# Fitting a helical minibinder to a MarR family regulator

A surface that mixes oily and charged side chains poses a chemical problem: a partner must cover the nonpolar groups without stranding the charges away from water. Here that surface belongs to a MarR family transcriptional regulator, and the partner is a 64-residue minibinder with three helices. All structures and binding effects below are computed, with none measured in the laboratory.

Target sequence: MLQYEHFLDLLLDNAKKLFYPEEWVSLDLSLSKTEVFCLLWMERNTDITMSKITELLDIPMSTTTGVVNRLVKKGYIERYRSDNDRRIVLIRLTDSGVKLVEEVKQNAAHYFNLVTEALSEEEKTFLLQIFQKVMNHIATSQQKPEEKRTSSSIKNIPIE

Starting binder: GVREIAESHARFLEEQARNGGPFPRSFYRFLFELVEEPLRRGESDEELLEALFYAMFFMFFWLQ

A model of the two together, with the target as the first chain:
Amino acid sequence: MLQYEHFLDLLLDNAKKLFYPEEWVSLDLSLSKTEVFCLLWMERNTDITMSKITELLDIPMSTTTGVVNRLVKKGYIERYRSDNDRRIVLIRLTDSGVKLVEEVKQNAAHYFNLVTEALSEEEKTFLLQIFQKVMNHIATSQQKPEEKRTSSSIKNIPIE
Amino acid sequence: GVREIAESHARFLEEQARNGGPFPRSFYRFLFELVEEPLRRGESDEELLEALFYAMFFMFFWLQ
Repeated sequence: MLQYEHFLDLLLDNAKKLFYPEEWVSLDLSLSKTEVFCLLWMERNTDITMSKITELLDIPMSTTTGVVNRLVKKGYIERYRSDNDRRIVLIRLTDSGVKLVEEVKQNAAHYFNLVTEALSEEEKTFLLQIFQKVMNHIATSQQKPEEKRTSSSIKNIPIE
Repeated sequence: GVREIAESHARFLEEQARNGGPFPRSFYRFLFELVEEPLRRGESDEELLEALFYAMFFMFFWLQ
């Protein structure tokens, strides 16, 4: 416990190395987290509408439009119309977008191998159990008291 | 075992996807699908471990 700040510093320094290995250097560094996340969802859901992407991202349509516009400009996704029915606009990954998603997956696989190659099966299991215990604790500690107005009878009392 | 860890992790991710947390709900839903799919398919312990590490990797990625 005396070493808490030192432990956090070590953890953050190593997390930076894990998140920015040399393999990440080949990715387009101008991509935001949300843009990468959008591409990952699209790889799992082919040929979808703007409405579906908005639902998957769980963000406002105006924000989704901005994300999609930037990805189209960068050449990772494209809009197209269903044949002669121009009322329906669909989006899909381009070949470059598919390639980028494959690179993300390959980097994740490489990272998995790096972390696990020195670990026994018991050590891998232990690491995941510790990780889950920490994440559960953080989630419980950050359980925001969403300021739900209780069904307050006080508010129902007429005020002069 | 590994399957029990994966099931516990999937429950956690699903709860966060409903309730919210430090990450966006949709991100929790994406991670839930990564872990739940191999569980549902009855894939091997090694495949479950890989899925759990991918979920952990993407959580660290999001923190940046």

Each variant is made from the template, the best design so far, and compared with it. Target residues are labelled as such, and all others belong to the binder.

## The end of helix 3 and the aromatic contacts

Q: Near the end of helix 3, Trp62 rests against target Lys33 and Phe37, and its backbone hydrogen-bonds to that lysine, which Leu63 only grazes. What does Trp62Asp/Leu63Trp do to target engagement?

A: Engagement is predicted to weaken, so the template stays. The variant cannot be placed reliably on the target, leaving its contacts unknown. Trading a large ring for a small charged group is a plausible cost, but this pair cannot separate the two substitutions.

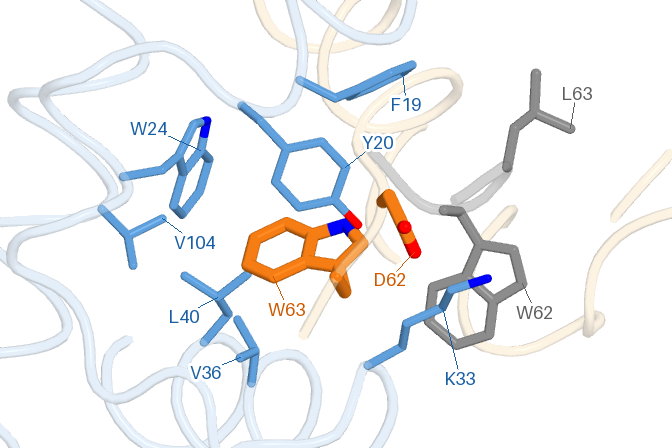
Trp62Asp/Leu63Trp laid onto the template's pose near target Phe19, Trp24, Lys33 and Val36, with old side chains gray, new ones orange and target residues blue. In every panel, a dashed line is a polar contact in that particular model; the text counts only contacts that most of the models share.

Q: Ile5 in helix 1 touches target Thr125 and Gln129, while Phe57 in helix 3 meets target Ala108 and Tyr111. Claim: Ile5Ser/Phe57Tyr binds better than the template. Agree or disagree?

A: Disagree; predicted binding is about equal, and neither substitution is kept. Ser5 only brushes target Leu128 and Gln132, and Tyr57 lies against target Phe19 and Ala108. Elsewhere, Leu49 gains target Leu128 and Phe53 loses target Lys124. Small gains and losses may cancel.

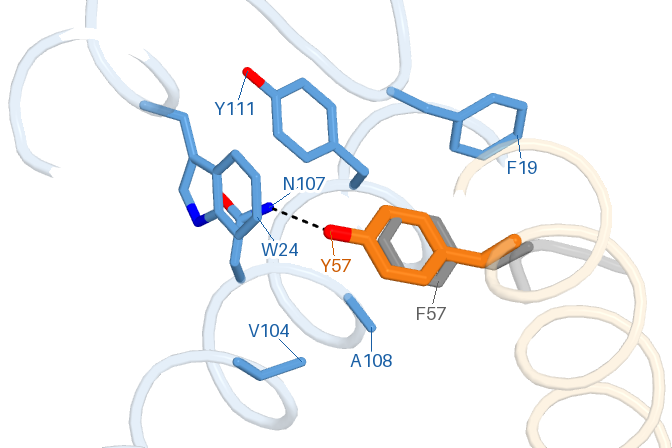
Phe57Tyr with target Phe19, Ala108 and Tyr111.

Q: Phe30 in helix 2 nestles among target Phe37, Leu40, Trp41 and Arg44, and Phe61 in helix 3 contacts target Trp24 and Val36. Does Phe30Gly/Phe61Met reduce affinity?

A: Yes, predicted affinity falls sharply, and the pair is dropped. No dependable model of the complex emerges. Glycine removes a well-surrounded ring and tends to destabilize helices, while methionine replaces another ring with a flexible chain. Either or both could be responsible.

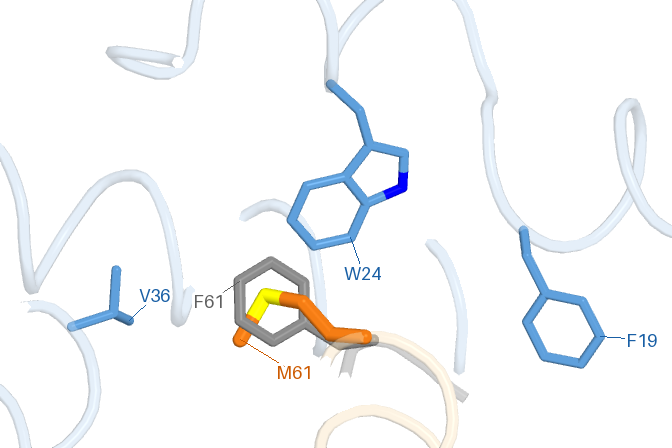
Phe61Met with target Phe19, Trp24 and Val36.

Q: Trp62Asp alone replaces the ring lying against target Lys33 and Phe37, leaving Leu63 in place. Does this variant bind more tightly than the template?

A: No; computed binding is weaker, and Trp62 stays. Again the bound arrangement is uncertain, but the aspartate is now shown to be enough for a loss. It probably cannot replace the indole's broad nonpolar surface, even with a lysine nearby to attract it.

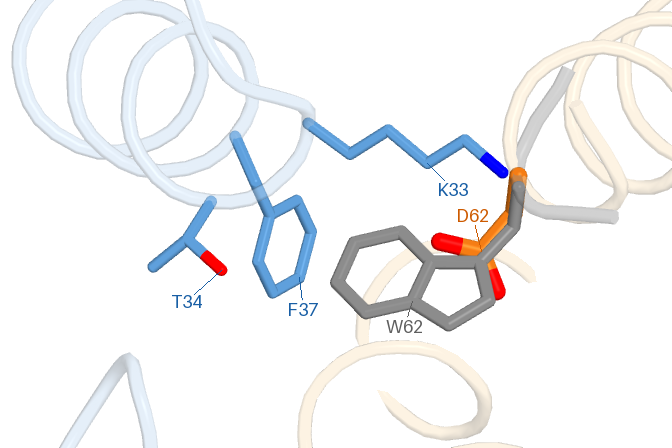
Trp62Asp with target Lys33, Thr34 and Phe37.

Q: Along helix 3, Tyr54 covers target Ala108 and Ala109, and Phe60 meets target Phe19 and Phe131. Verdict on Tyr54Leu/Phe60Leu?

A: Neutral in the prediction, so the template is unchanged. Leu54 just reaches target Ala108, and Leu60 retains target Phe19. Phe57 exchanges target Ala108 for target Phe112, while Phe61 loses target Trp24. Leucine is nonpolar and favors helices, which may make up for its smaller surface.

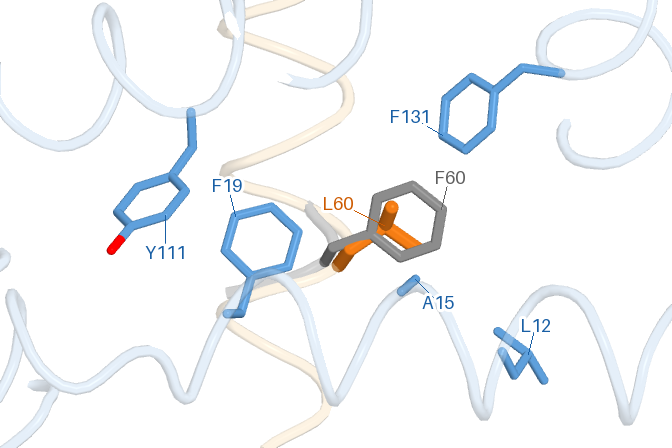
Phe60Leu with target Ala15, Phe19, Tyr111 and Phe131.

Q: Phe61 sits against target Trp24 and Val36. How does Phe61Trp compare with the template in affinity?

A: It is predicted to outperform the template and takes its place. Trp61 keeps target Val36 and now leans on target Lys33 instead of target Trp24. The larger ring may fit well along the hydrocarbon part of the lysine side chain.

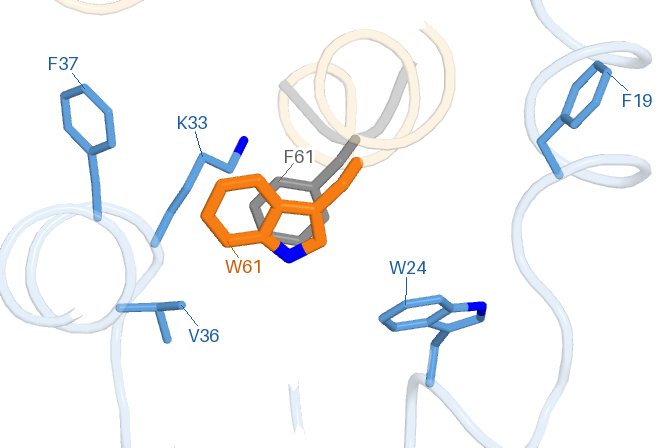
Phe61Trp with target Trp24, Lys33 and Val36.

## Helix 2 and the neighboring face of helix 3

Q: In helix 2, Glu33 touches target Trp41 and forms a salt bridge with target Arg44, which Leu34 skims. What consequence do you expect from Glu33Lys/Leu34Asp?

A: Weaker engagement is predicted, and the pair is set aside. Asp34 makes its own salt bridge to target Arg44, but Lys33 has only a glancing contact with that arginine and loses target Trp41. The new bridge apparently cannot repay the charge reversal, the loss of a helix-favoring leucine, or both.

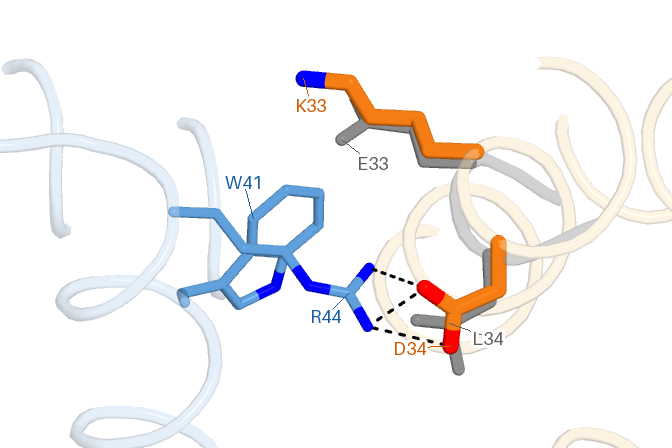
Glu33Lys/Leu34Asp with target Trp41 and Arg44.

Q: Phe60 in helix 3 still contacts target Phe19 and Phe131. Claim: Phe60Leu on its own makes a better binder. Agree or disagree?

A: Disagree; modelled binding is about the same, and Phe60 remains. Leucine reaches both target rings, suggesting that this position need not be aromatic. Elsewhere, the Ser8 backbone gains a hydrogen bond to target Gln132 and Pro22 meets target Ala139, without evident benefit.

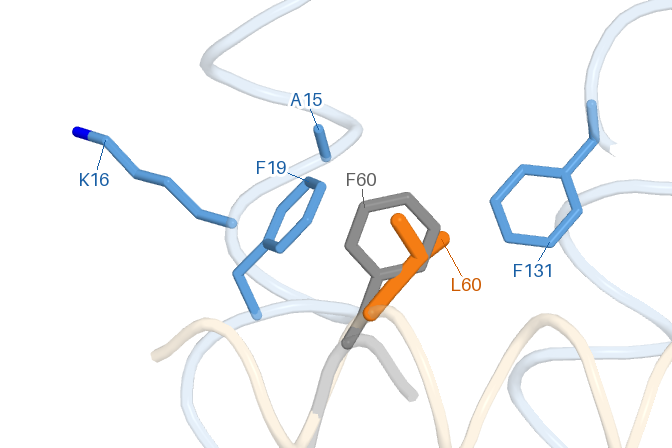
Phe60Leu with target Ala15, Lys16, Phe19 and Phe131.

Q: Phe27 in helix 2 touches target Phe37, and Leu52 in helix 3 touches target Leu128. Does Phe27Val/Leu52Met reduce affinity?

A: No, predicted affinity increases, and both substitutions enter the template. Each new side chain keeps its predecessor's partner. Around them, Arg29 gains target Trp41, and Tyr54 and Phe57 gain target Phe112, while Phe57 loses target Ala108 and Phe58 loses target Val104. The interface may settle into a better fit, though neither substitution can be credited alone.

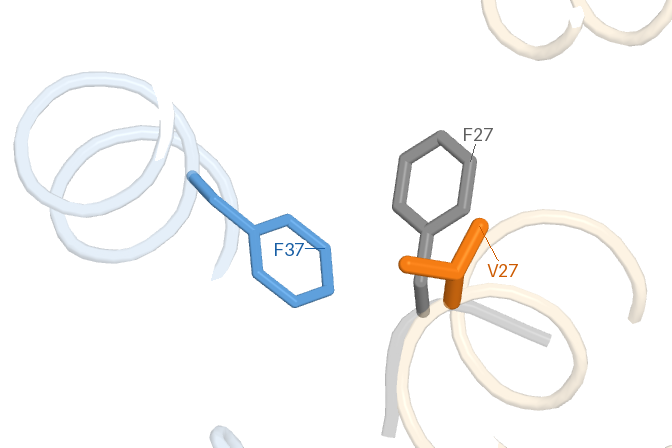
Phe27Val with target Phe37.

Q: Ser26 in helix 2 lies against target Phe37 and Leu57 and hydrogen-bonds to that leucine's backbone. Does Ser26Gly bind more tightly than the template?

A: No; binding is expected to be weaker, so Ser26 stays. Gly26 makes only faint contact with target Trp41, Leu56, Leu57 and Asp58. Losing the hydroxyl and loosening the helix probably outweigh a new hydrogen bond from His9 to the backbone of target Leu128.

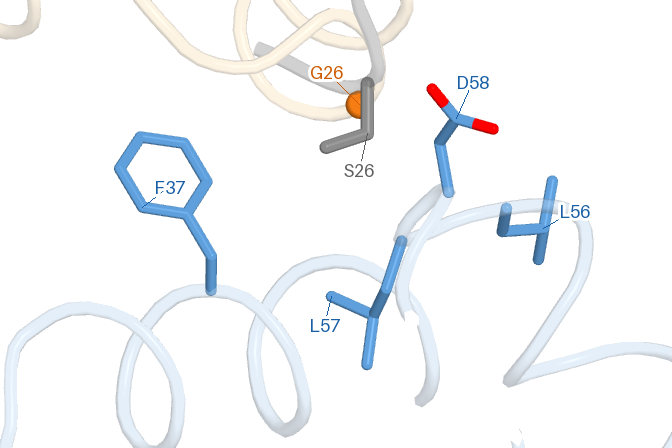
Ser26Gly with target Phe37, Leu56, Leu57 and Asp58.

## Either end of helix 3

Q: Gln64, the terminal residue just beyond helix 3, hydrogen-bonds through its backbone to target Lys33. Verdict on Gln64Ile?

A: Computed to be neutral, and not carried forward. Ile64 gives up that bond and settles against target Ala15, Lys16 and Phe19. Trp61 gains contact and a hydrogen bond with target Tyr20, and Phe12 reaches target Gln132. Added contacts may be worth little when they depend on a mobile chain end.

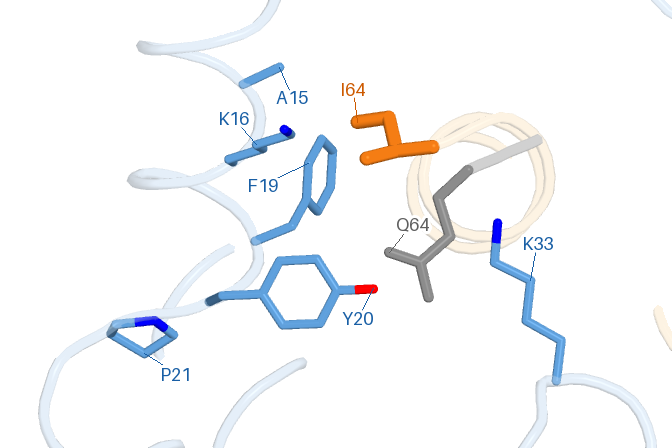
Gln64Ile with target Ala15, Lys16, Phe19, Tyr20 and Lys33.

Q: Early in helix 3, Glu46 forms a salt bridge with target Lys124 but also sits near the like charge of target Glu121. How does Glu46Trp compare with the template in affinity?

A: It falls short in the prediction, so Glu46 stays. Trp46 contacts target Phe112 and Thr116, but the salt bridge is gone and Phe57 loses target Phe112 and Val115. Phe53 picks up that valine, and Ser26 switches hydrogen-bond partners. The lost charge pair and the disturbed packing may together cost more than the ring provides.

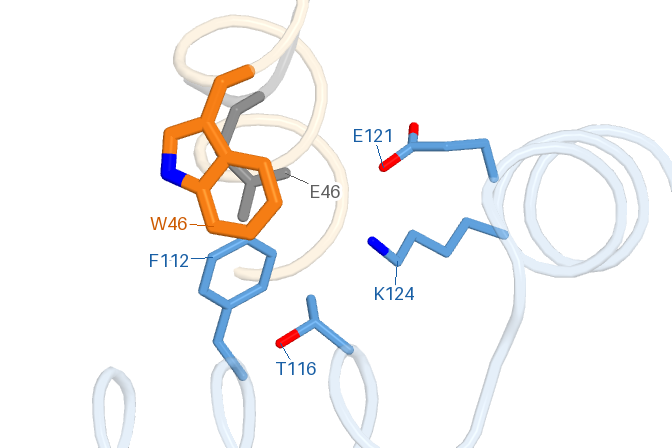
Glu46Trp with target Phe112, Thr116, Glu121 and Lys124.

## Helix 1 and the wider nonpolar surface

Q: His9 in helix 1 touches target Leu128 and Gln132 and hydrogen-bonds to the glutamine. What does His9Phe do to target engagement?

A: Little change is predicted, and His9 is retained. Phe9 rests against target Phe131 and Gln132 without the hydrogen bond, and Phe12 loses target Ala139. New nonpolar contact may roughly replace what is given up.

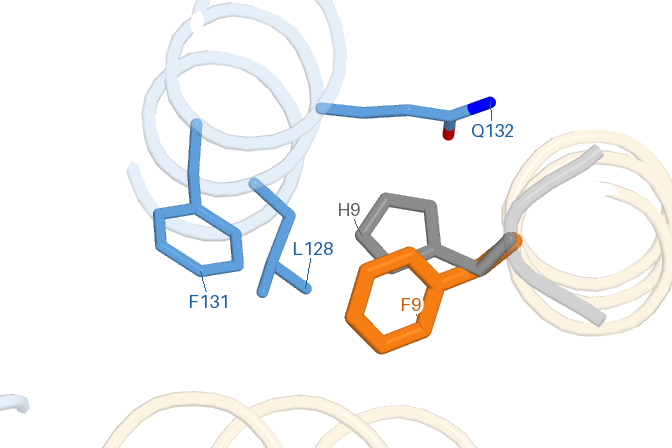
His9Phe with target Leu128, Phe131 and Gln132.

Q: Ile5, a turn earlier in helix 1, contacts target Thr125 and Gln129. Claim: Ile5Leu binds better than the template. Agree or disagree?

A: Agree; it is predicted to bind better and becomes the template. Leu5 keeps both partners and adds target Leu128, while distant Gln64 gains target Lys16. Leucine branches farther from the backbone, which may improve both reach and helix stability. Isoleucine perhaps contributed little, consistent with the neutral variant containing Ser5.

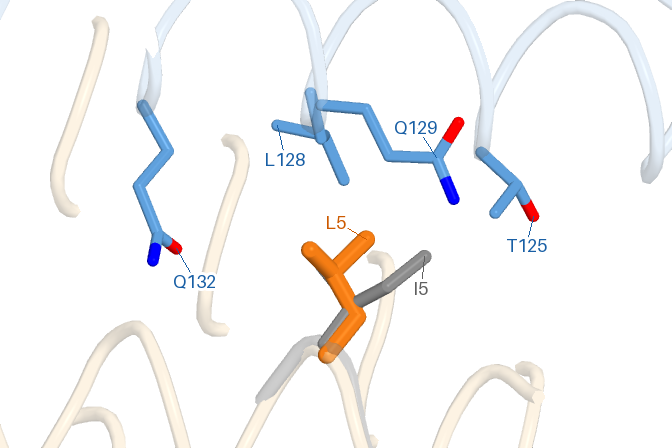
Ile5Leu with target Thr125, Leu128, Gln129 and Gln132.

Q: Leu13 in helix 1 has no consistent contact with the target, and Leu63 in helix 3 only grazes target Lys33. Does Leu13Tyr/Leu63Ala reduce affinity?

A: No, computed affinity rises, and both substitutions are kept. Tyr13 reaches target Met135, Ala63 still just brushes target Lys33, and His9 gains a hydrogen bond to the backbone of target Leu128. The tyrosine plausibly extends the interface, but its effect is not separated from the alanine's.

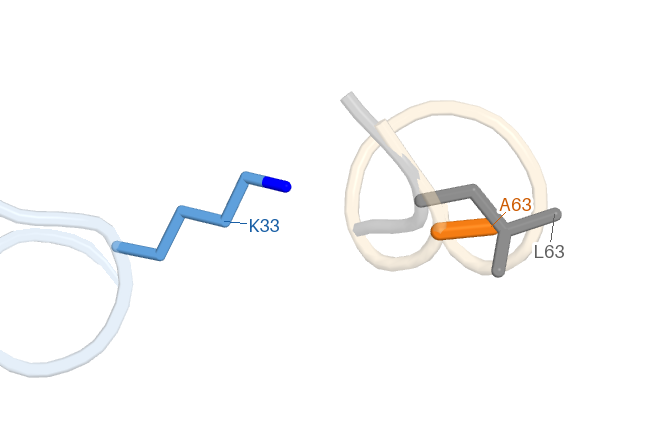
Leu63Ala with target Lys33.

Q: Phe30 in helix 2 remains among target Phe37, Leu40, Trp41 and Arg44, and Phe60 in helix 3 against target Phe19 and Phe131. Does Phe30Gly/Phe60Ile bind more tightly than the template?

A: No; predicted binding is weaker, and the template stands. Gly30 scarcely reaches target Trp41, which Arg29 also loses, and Ile60 contacts target Ala15 in place of the two rings. Both variants containing Gly30 lose ground, which casts suspicion on it, although it is never tested alone.

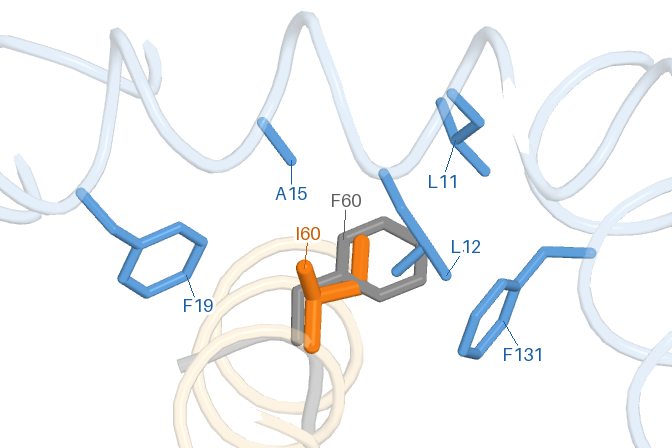
Phe60Ile with target Ala15, Phe19 and Phe131.

## The whole interface

The best design overall carries Ile5Leu/Leu13Tyr/Phe27Val/Leu52Met/Phe61Trp/Leu63Ala and is predicted to bind far better than the starting binder, with a confidently modelled interface.

Final binder: GVRELAESHARFYEEQARNGGPFPRSVYRFLFELVEEPLRRGESDEELLEAMFYAMFFMFWWAQ

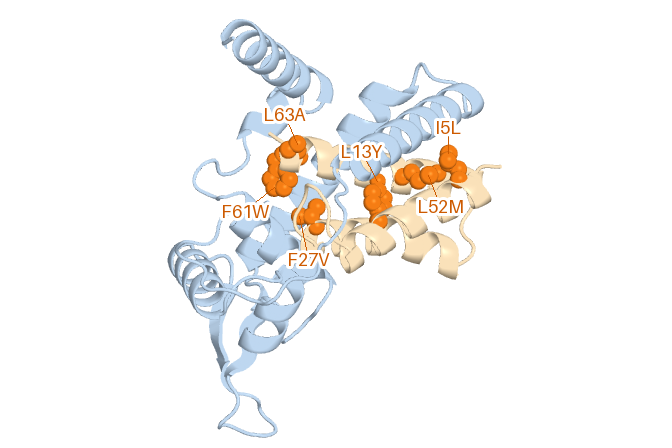
The final complex, with the target pale blue, the binder pale orange and side chains that differ from the start shown as orange spheres.

The predictions favor a long nonpolar face on helix 3. Met52, Phe53, Met56, Phe57 and Met59 cover the patch around target Phe112, Leu128 and Phe131, although positions 53, 56 and 59 are never varied. Tryptophans are preferred at 61 and 62, beside target Lys33, Val36 and Phe37, while position 60 accepts phenylalanine or leucine. On helix 1, leucine is favored at 5, and histidine or phenylalanine serves at 9. Tyr13 with Ala63, and Val27 with Met52, are supported only as pairs.

Around that face, the predictions favor serine at 26 for a hydrogen bond to the target backbone and glutamate at 46 opposite target Lys124. Paired substitutions also suggest keeping a large ring at 30 and an acid at 33 opposite target Arg44. They argue against glycine in the contact face of helix 2, aspartate at 62, the Lys33/Asp34 combination, and trading the salt bridge at 46 for a bulky ring.